Mutating a minibinder against a STAS/SEC14 domain protein

The target is a STAS/SEC14 domain-containing protein from Gammaproteobacteria: MQHGLNDVELQGNLFICRPKGAFNLEGVTEYETKFAHMAATLKGQVWGILNIYHDYETGGPDVQQRIWSQFNWSANHGCDFIGFVICNPLHEFAAKQTIKGIDIKQMKTFHDEPSAFAWIEQALQEANA

The starting design is an 80-residue minibinder: GVDEMVAQVAERGFSQKATNQMSWALSEVKKFRAKKEREGESGEVKEDRADLRYMLRGLLADSSSSYLKEIVRRLLALAA

A model of the two together, with the target as the first chain:
Amino acid sequence: MQHGLNDVELQGNLFICRPKGAFNLEGVTEYETKFAHMAATLKGQVWGILNIYHDYETGGPDVQQRIWSQFNWSANHGCDFIGFVICNPLHEFAAKQTIKGIDIKQMKTFHDEPSAFAWIEQALQEANA
Amino acid sequence: GVDEMVAQVAERGFSQKATNQMSWALSEVKKFRAKKEREGESGEVKEDRADLRYMLRGLLADSSSSYLKEIVRRLLALAA
């Protein structure tokens, strides 16, 4: 049975992800095919991911490892920027650990959506100019 | 020990959220301790300790149950 739902939207070259609830592996893998299909439309472009953790309740060790693999795949397929909107110490730790060791150009955390969007939209504009 | 306490979180009727948080926190403390044993007090180990303890204190403050709080207190001691 799936636990957790990641609301994934692509606007231009920016993925906006709003994970909701506490995740199991099925919840993490449920959106992978949709994500991969959307990312294929960006071949040859620099793109980014913004994760908005307002309703995110994380997952166990298996979930965290799977999310690491998803970000690692993204970094190797054109994703240069990953942002996180965090609400608590658990979110901050998750952001830092999930991307640890991944060869990403820039990762940043924020405490509000306007700041996060401003940063990543400018970064993507400059990267694709 | 704390391993057995974490293994029983779901059986004791706590939410999936609590189960996930305790199992992940235990896993991260174990990884930290293994890294500290391997590397000693490197700059990276010191940074990892600070990050881990910040998260554990957040969990302690957020937990209302004495059972969950005791798990977190034991994890904080192991992450010293």
């Amino acid at each position: 049975m799936q636990h957790g739902l990641n609301d994934v939207e692509l606007q231009g070259n920016l993925f906006i992800c709003r994970p909701k609830g506490a995740f199991n592996l099925e919840g993490v893998t449920e959106y992978e095919t949709k994500f991969a299909h959307m990312a294929a439309t960006l071949k040859g472009q620099v793109w980014g991911i913004l994760n908005i953790y307002h309703d995110y309740e994380t997952g166990g060790p298996d979930v965290q490892q799977r999310i690491w693999s998803q970000f690692n795949w993204s970094a190797n397929h054109g994703c240069d920027f990953i942002g996180f909107v965090i609400c608590n110490p658990l979110h901050e730790f998750a952001a830092k650990q999930t991307i640890k060791g991944i060869d990403i150009k820039q990762m940043k955390t924020f405490h509000d959506e306007p700041s996060a969007f401003a940063w990543i939209e400018q970064a993507l504009q400059e990267a694709n100019a | 020990g704390v391993d057995e306490m974490v293994a029983q979180v779901a059986e004791r009727g706590f939410s999936q959220k609590a189960t996930n948080q305790m199992s992940w926190a235990l896993s991260e403390v174990k990884k930290f301790r293994a890294k500290k044993e391997r590397e000693g007090e490197s700059g990276e180990v010191k940074e990892d300790r600070a990050d881990l303890r910040y998260m554990l204190r957040g969990l302690l403050a957020d937990s209302s149950s004495s059972y969950l709080k005791e798990i977190v207190r034991r994890l904080l001691a192991l992450a010293a």

The site has two parts. Target L90, F93 and A94 form a hydrophobic helical patch, with P89 and the charged E92, K96 and K100 nearby. Beside it lies a surface made mostly of loops, around target A22 to N24 and E57 to P61. Binder helix 2 runs across these loops, its W24 spanning both parts, while helix 3 covers the patch and pairs D48 and D51 with the target lysines.

All structures here are computed rather than measured, so every effect on binding is a prediction. Each mutant is made from, and compared with, the best design so far, called the template.

1. With K17Y, predicted binding goes down sharply. Tyrosine lies against target E57 as the lysine does, but binder W24 loses touch with target P61. Removing a positive charge beside a glutamate is a plausible cause, although the template shows no salt bridge there. K17 stays.

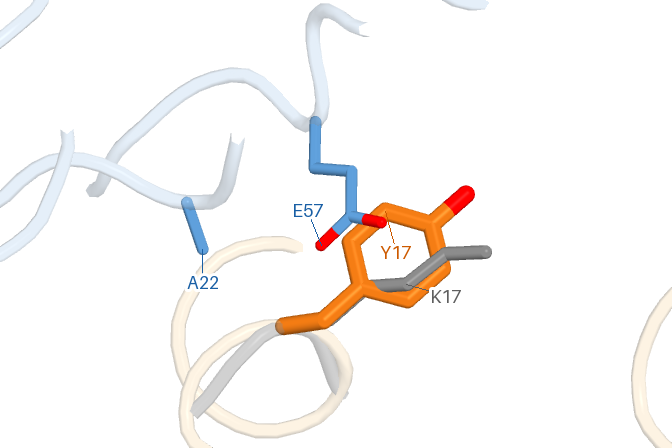
K17Y near target A22 and E57, with the old side chain gray, the new one orange and target residues blue. Only one of the repeated predictions is pictured each time, with dashes for its possible hydrogen bonds; the discussion ignores those that don't recur across predictions.

2. In the W24F+K35E+L52V+M55A mutant, predicted recognition of the target is far poorer than in the template. F24 keeps the hydrophobic patch but no longer reaches target G60 and P61, though binder S23 picks up the proline. V52 and A55 still meet the patch with smaller side chains, and K35E removes a positive charge near target K100. Lost hydrophobic bulk may outweigh that relief, but the effects cannot be separated. None is kept.

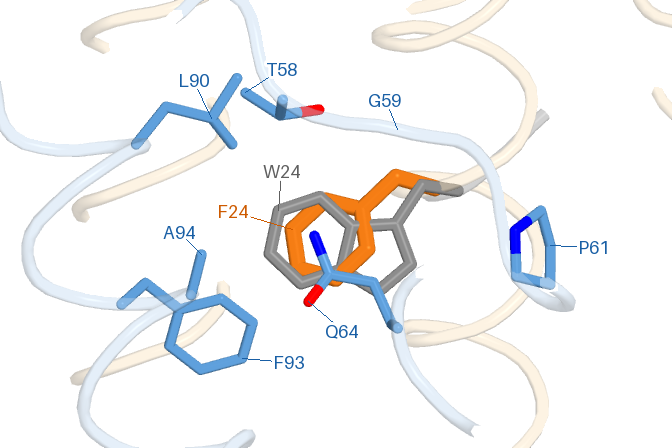
W24F among target T58, G59, P61, Q64, L90, F93 and A94.

3. The E28R mutant is predicted to bind much worse. Binder E28 rests against target F93, whereas with arginine the complex cannot be modelled reliably. A longer, positive side chain may suit this lysine-bearing face poorly, but there are no dependable contacts to check that against. E28 stays.

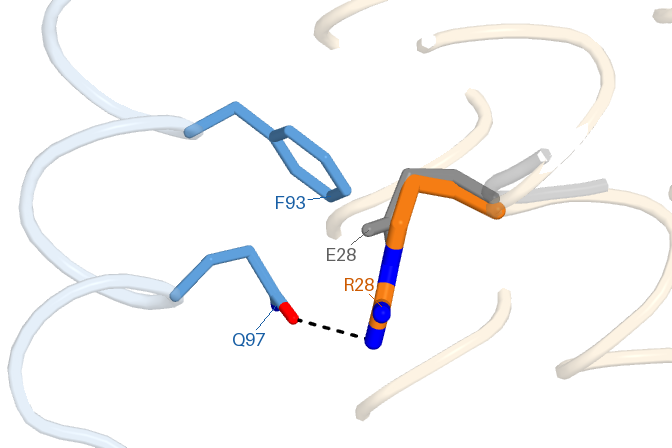
E28R with target F93 and Q97.

4. The modelled grip of the L52A mutant loosens. Leucine touches target F93, and alanine makes no lasting contact, presumably leaving the ring less covered. Binder W24 trades target G60 for T58, and binder E47 gains a salt bridge to target K96, apparently without making up the loss. The mutation is dropped.

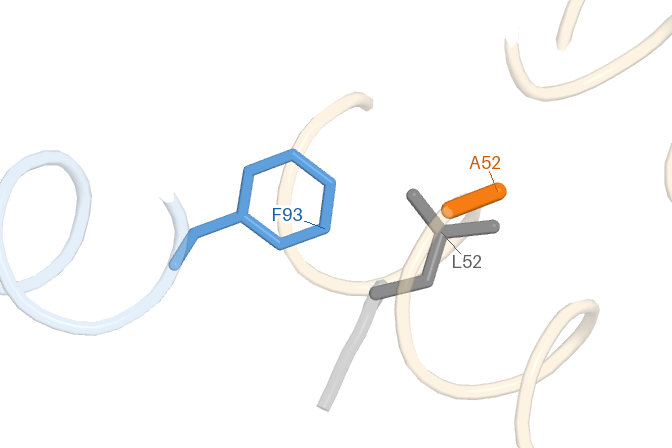
L52A beside target F93.

5. Our calculations indicate that L52Y disfavors complex formation. Tyrosine meets target F93 just as leucine does, so the contacts alone do not explain the result. With alanine also worse, the position seems to need leucine's particular size and shape. L52 stays.

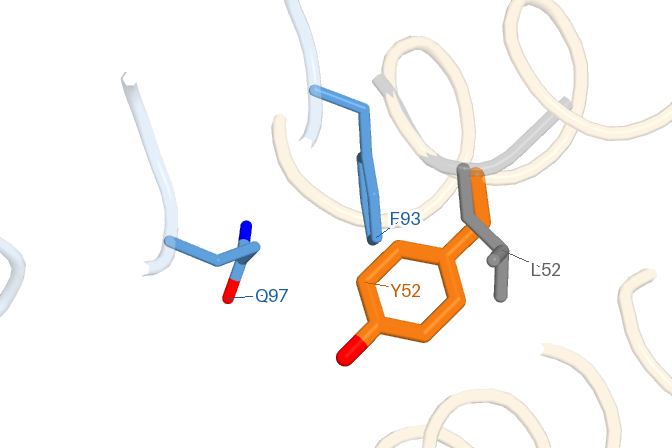
L52Y with target F93 and Q97.

6. With Y54Q, predicted binding goes up. The tyrosine leans on target P89, while glutamine only grazes target P89 and E92. Less contact is no obvious reason for a gain, but a flexible polar side chain may suit this partly charged edge better than a ring. This mutant becomes the template.

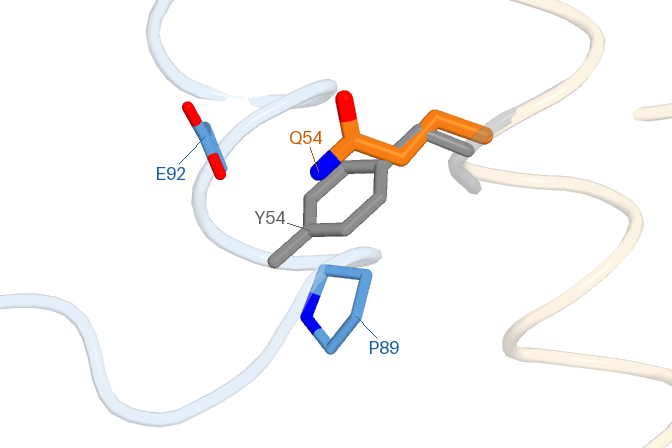
Y54Q near target P89 and E92.

7. In the N20H+W24T+D48E+M55V mutant, computed recognition is far poorer. Binder N20 hydrogen-bonds to the backbone of target F23 and T58, whereas H20 merely touches target E57. Of the tryptophan's broad footprint, T24 retains only target L90. E48 preserves the salt bridge to target K100, and V55 exchanges target F93 for P89. The binder shifts, gaining contacts through A25, E28 and E44 but losing those of Q16, K17 and Q21. Removing W24 is a likely culprit, though it is not tested alone. The template stands.

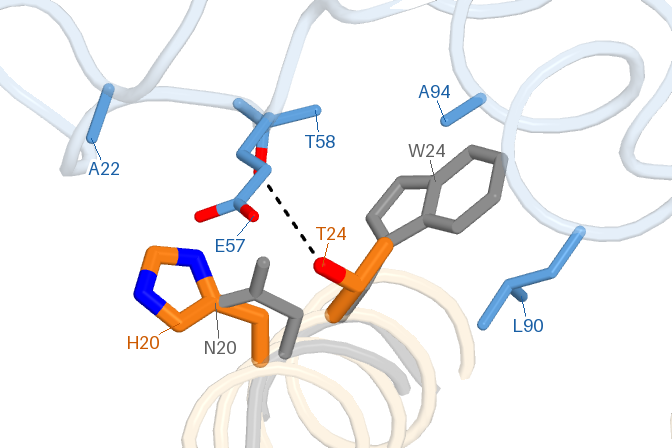
W24T and N20H with target A22, E57, T58, L90 and A94, the old binder superposed on the new pose.

8. The K17R+S23E+W24Y+D51E mutant is expected to bind worse. R17 stays against target E57, and E23 sits on target P61, which the serine only brushes. Y24 holds the hydrophobic patch but gives up target T58, G60, P61 and Q97, while D51E moves a salt bridge from target K96 to K100. Again a single ring covers less than the indole, though any of these mutations could contribute. All are dropped.

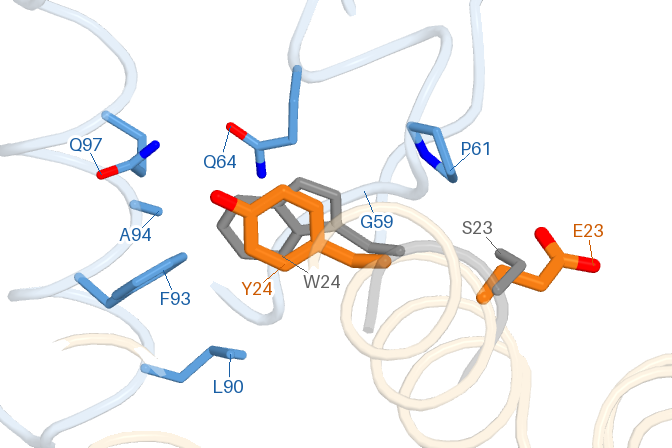
W24Y and S23E among target G59, P61, Q64, L90, F93, A94 and Q97.

9. The predicted grip of the M55Y mutant loosens greatly. Methionine lies across target L90 and F93; with tyrosine, the binder adopts a different pose in which residue 55 has no stable partner. In this template, the rigid ring may be hard to fit where a flexible chain sits. The template is unchanged.

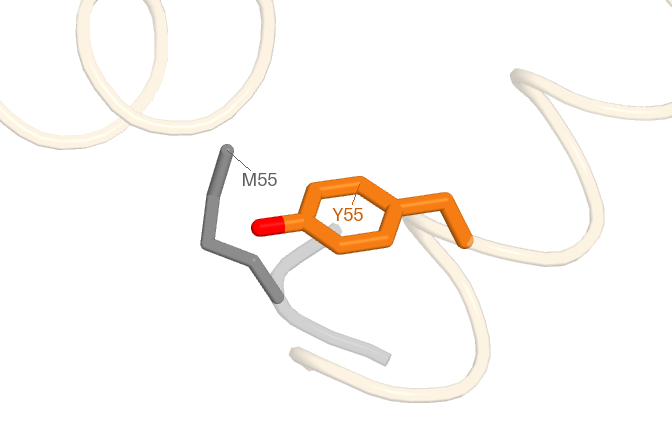
M55Y, with the old binder superposed on the new pose.

10. Our calculations indicate that A50K is roughly neutral toward complex formation. Neither side chain engages the target consistently, which probably explains why the added charge matters so little. It is not carried forward.

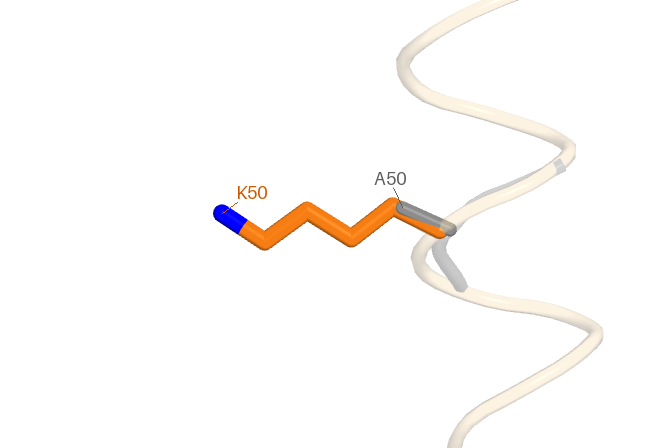
A50K, with no target residue near enough to draw.

11. With N20W+Q54K+M55Y+S63V, predicted binding goes up. W20 gives up the asparagine's hydrogen bonds to the target backbone but spreads over target H3, A22, F23, N24 and G59. K54 turns a glancing contact with target E92 into a salt bridge, Y55 takes the methionine's place on target L90 and F93, and loop residue 63 remains off the interface. Binder K17 gains target A22 and a salt bridge to E57, while binder Q16 leaves target A22, and binder Q21 and W24 leave target L90. M55Y, so damaging alone, is accommodated here, perhaps because W20 and K54 hold the pose. No single mutation can take the credit, and all four enter the template.

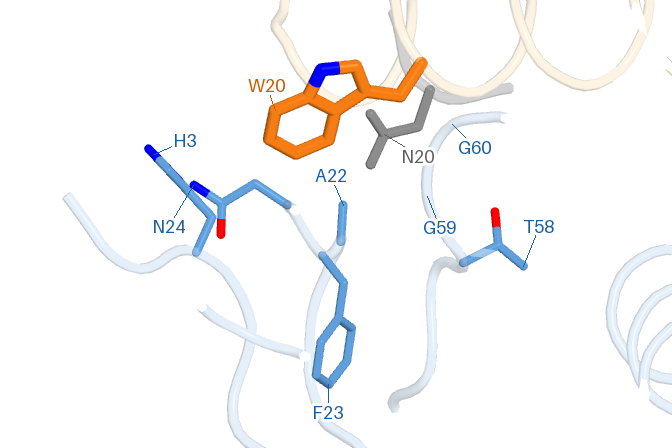
N20W among target H3, A22, F23, N24, T58, G59 and G60.

12. In the G58A mutant, predicted recognition improves over the template. Glycine scarcely reaches target P89, whereas alanine settles against target P89 and L90, and binder D62 now meets that leucine too. The methyl group probably fills a small hydrophobic gap, and alanine's preference for helices may also steady helix 3. The mutation is kept.

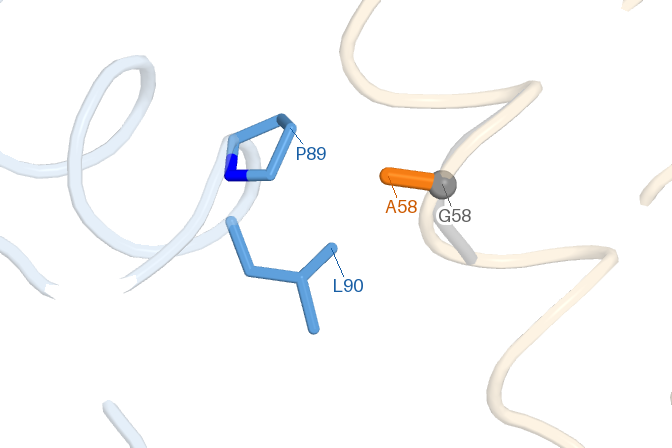
G58A beside target P89 and L90.

13. The L52F mutant is predicted to bind much worse. Leucine sits against target F93, but phenylalanine yields no trustworthy placement of the binder. One smaller and two aromatic replacements have now fared worse, suggesting that fit matters here more than hydrophobicity alone. L52 stays.

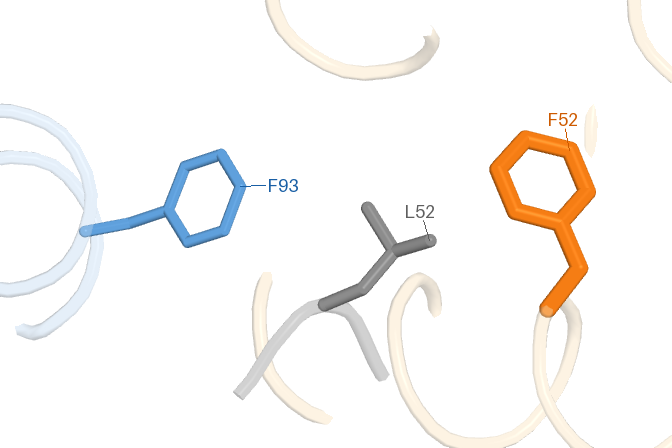
L52F near target F93, with the mutant superposed on the template's pose.

14. The computed grip of the D51S mutant loosens markedly. Serine still touches target F93 but loses the aspartate's packing and salt bridge with target K96. Over on helix 2, binder K17 loses target A22 and its bridge to E57, and binder W20 loses target H3. The charge pair may therefore help seat the whole binder. D51 is retained.

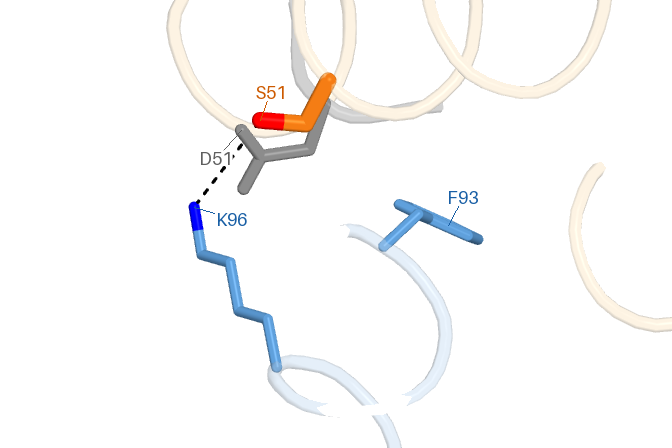
D51S with target F93 and K96.

15. Our calculations indicate that Q21N strongly disfavors complex formation. Binder Q21 only skims target L90, yet shortening it by one methylene leaves the binding mode uncertain. So light a contact does not explain so large an effect. Q21 stays.

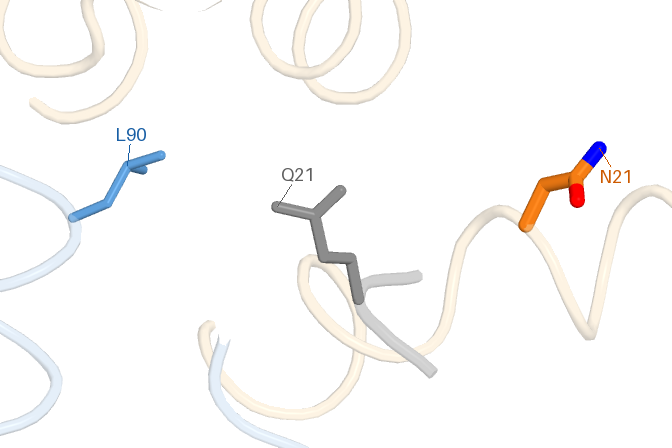
Q21N near target L90, with the mutant superposed on the template's pose.

16. With S27N, predicted binding goes down steeply. The serine nestles against target P61, and with asparagine no reliable complex emerges. There may be too little room beside the proline for an amide. The mutation is dropped.

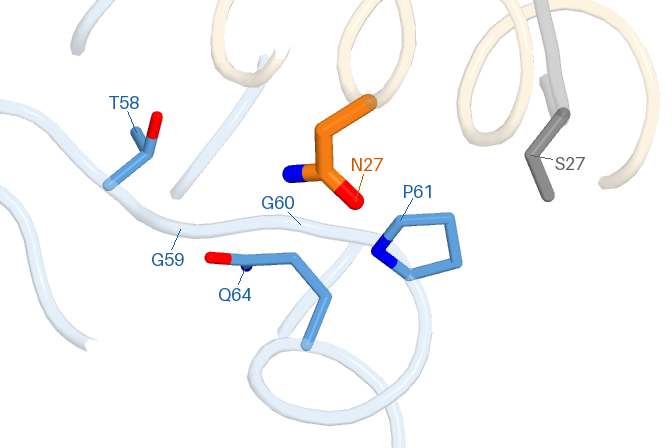
S27N near target T58, G59, G60, P61 and Q64, with the mutant superposed on the template's pose.

The best design overall is mutant 12, which differs from the start by N20W+Y54K+M55Y+G58A+S63V. Its interface is modelled with confidence, and it is predicted to bind far better than the starting design.

Its sequence is: GVDEMVAQVAERGFSQKATWQMSWALSEVKKFRAKKEREGESGEVKEDRADLRKYLRALLADVSSSYLKEIVRRLLALAA

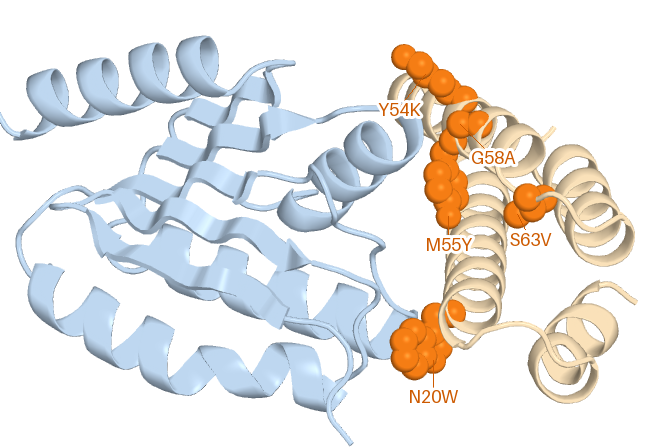
The final complex, with the target pale blue, the binder pale orange and the side chains that differ from the start as orange spheres.

Against this target, the predictions favor two broad aromatics on binder helix 2: W20 over the target loops around A22 and G59, and W24 reaching from target P61 to F93. On helix 3 they favor a close fit to the hydrophobic patch, with leucine at 52 against target F93 and alanine at 58 against target P89 and L90. Binder position 55 takes methionine, or tyrosine in the company of the other mutations of mutant 11. Around this core they favor complementary charges, with binder K17, D48, D51 and K54 facing target E57, K100, K96 and E92, respectively.

The predictions argue against removing the charge at binder 17 or 51, reversing it at 28, putting alanine or an aromatic at 52, or replacing Q21 or S27 with asparagine. Every mutant that shrinks W24 also fares worse, although each carries other mutations as well.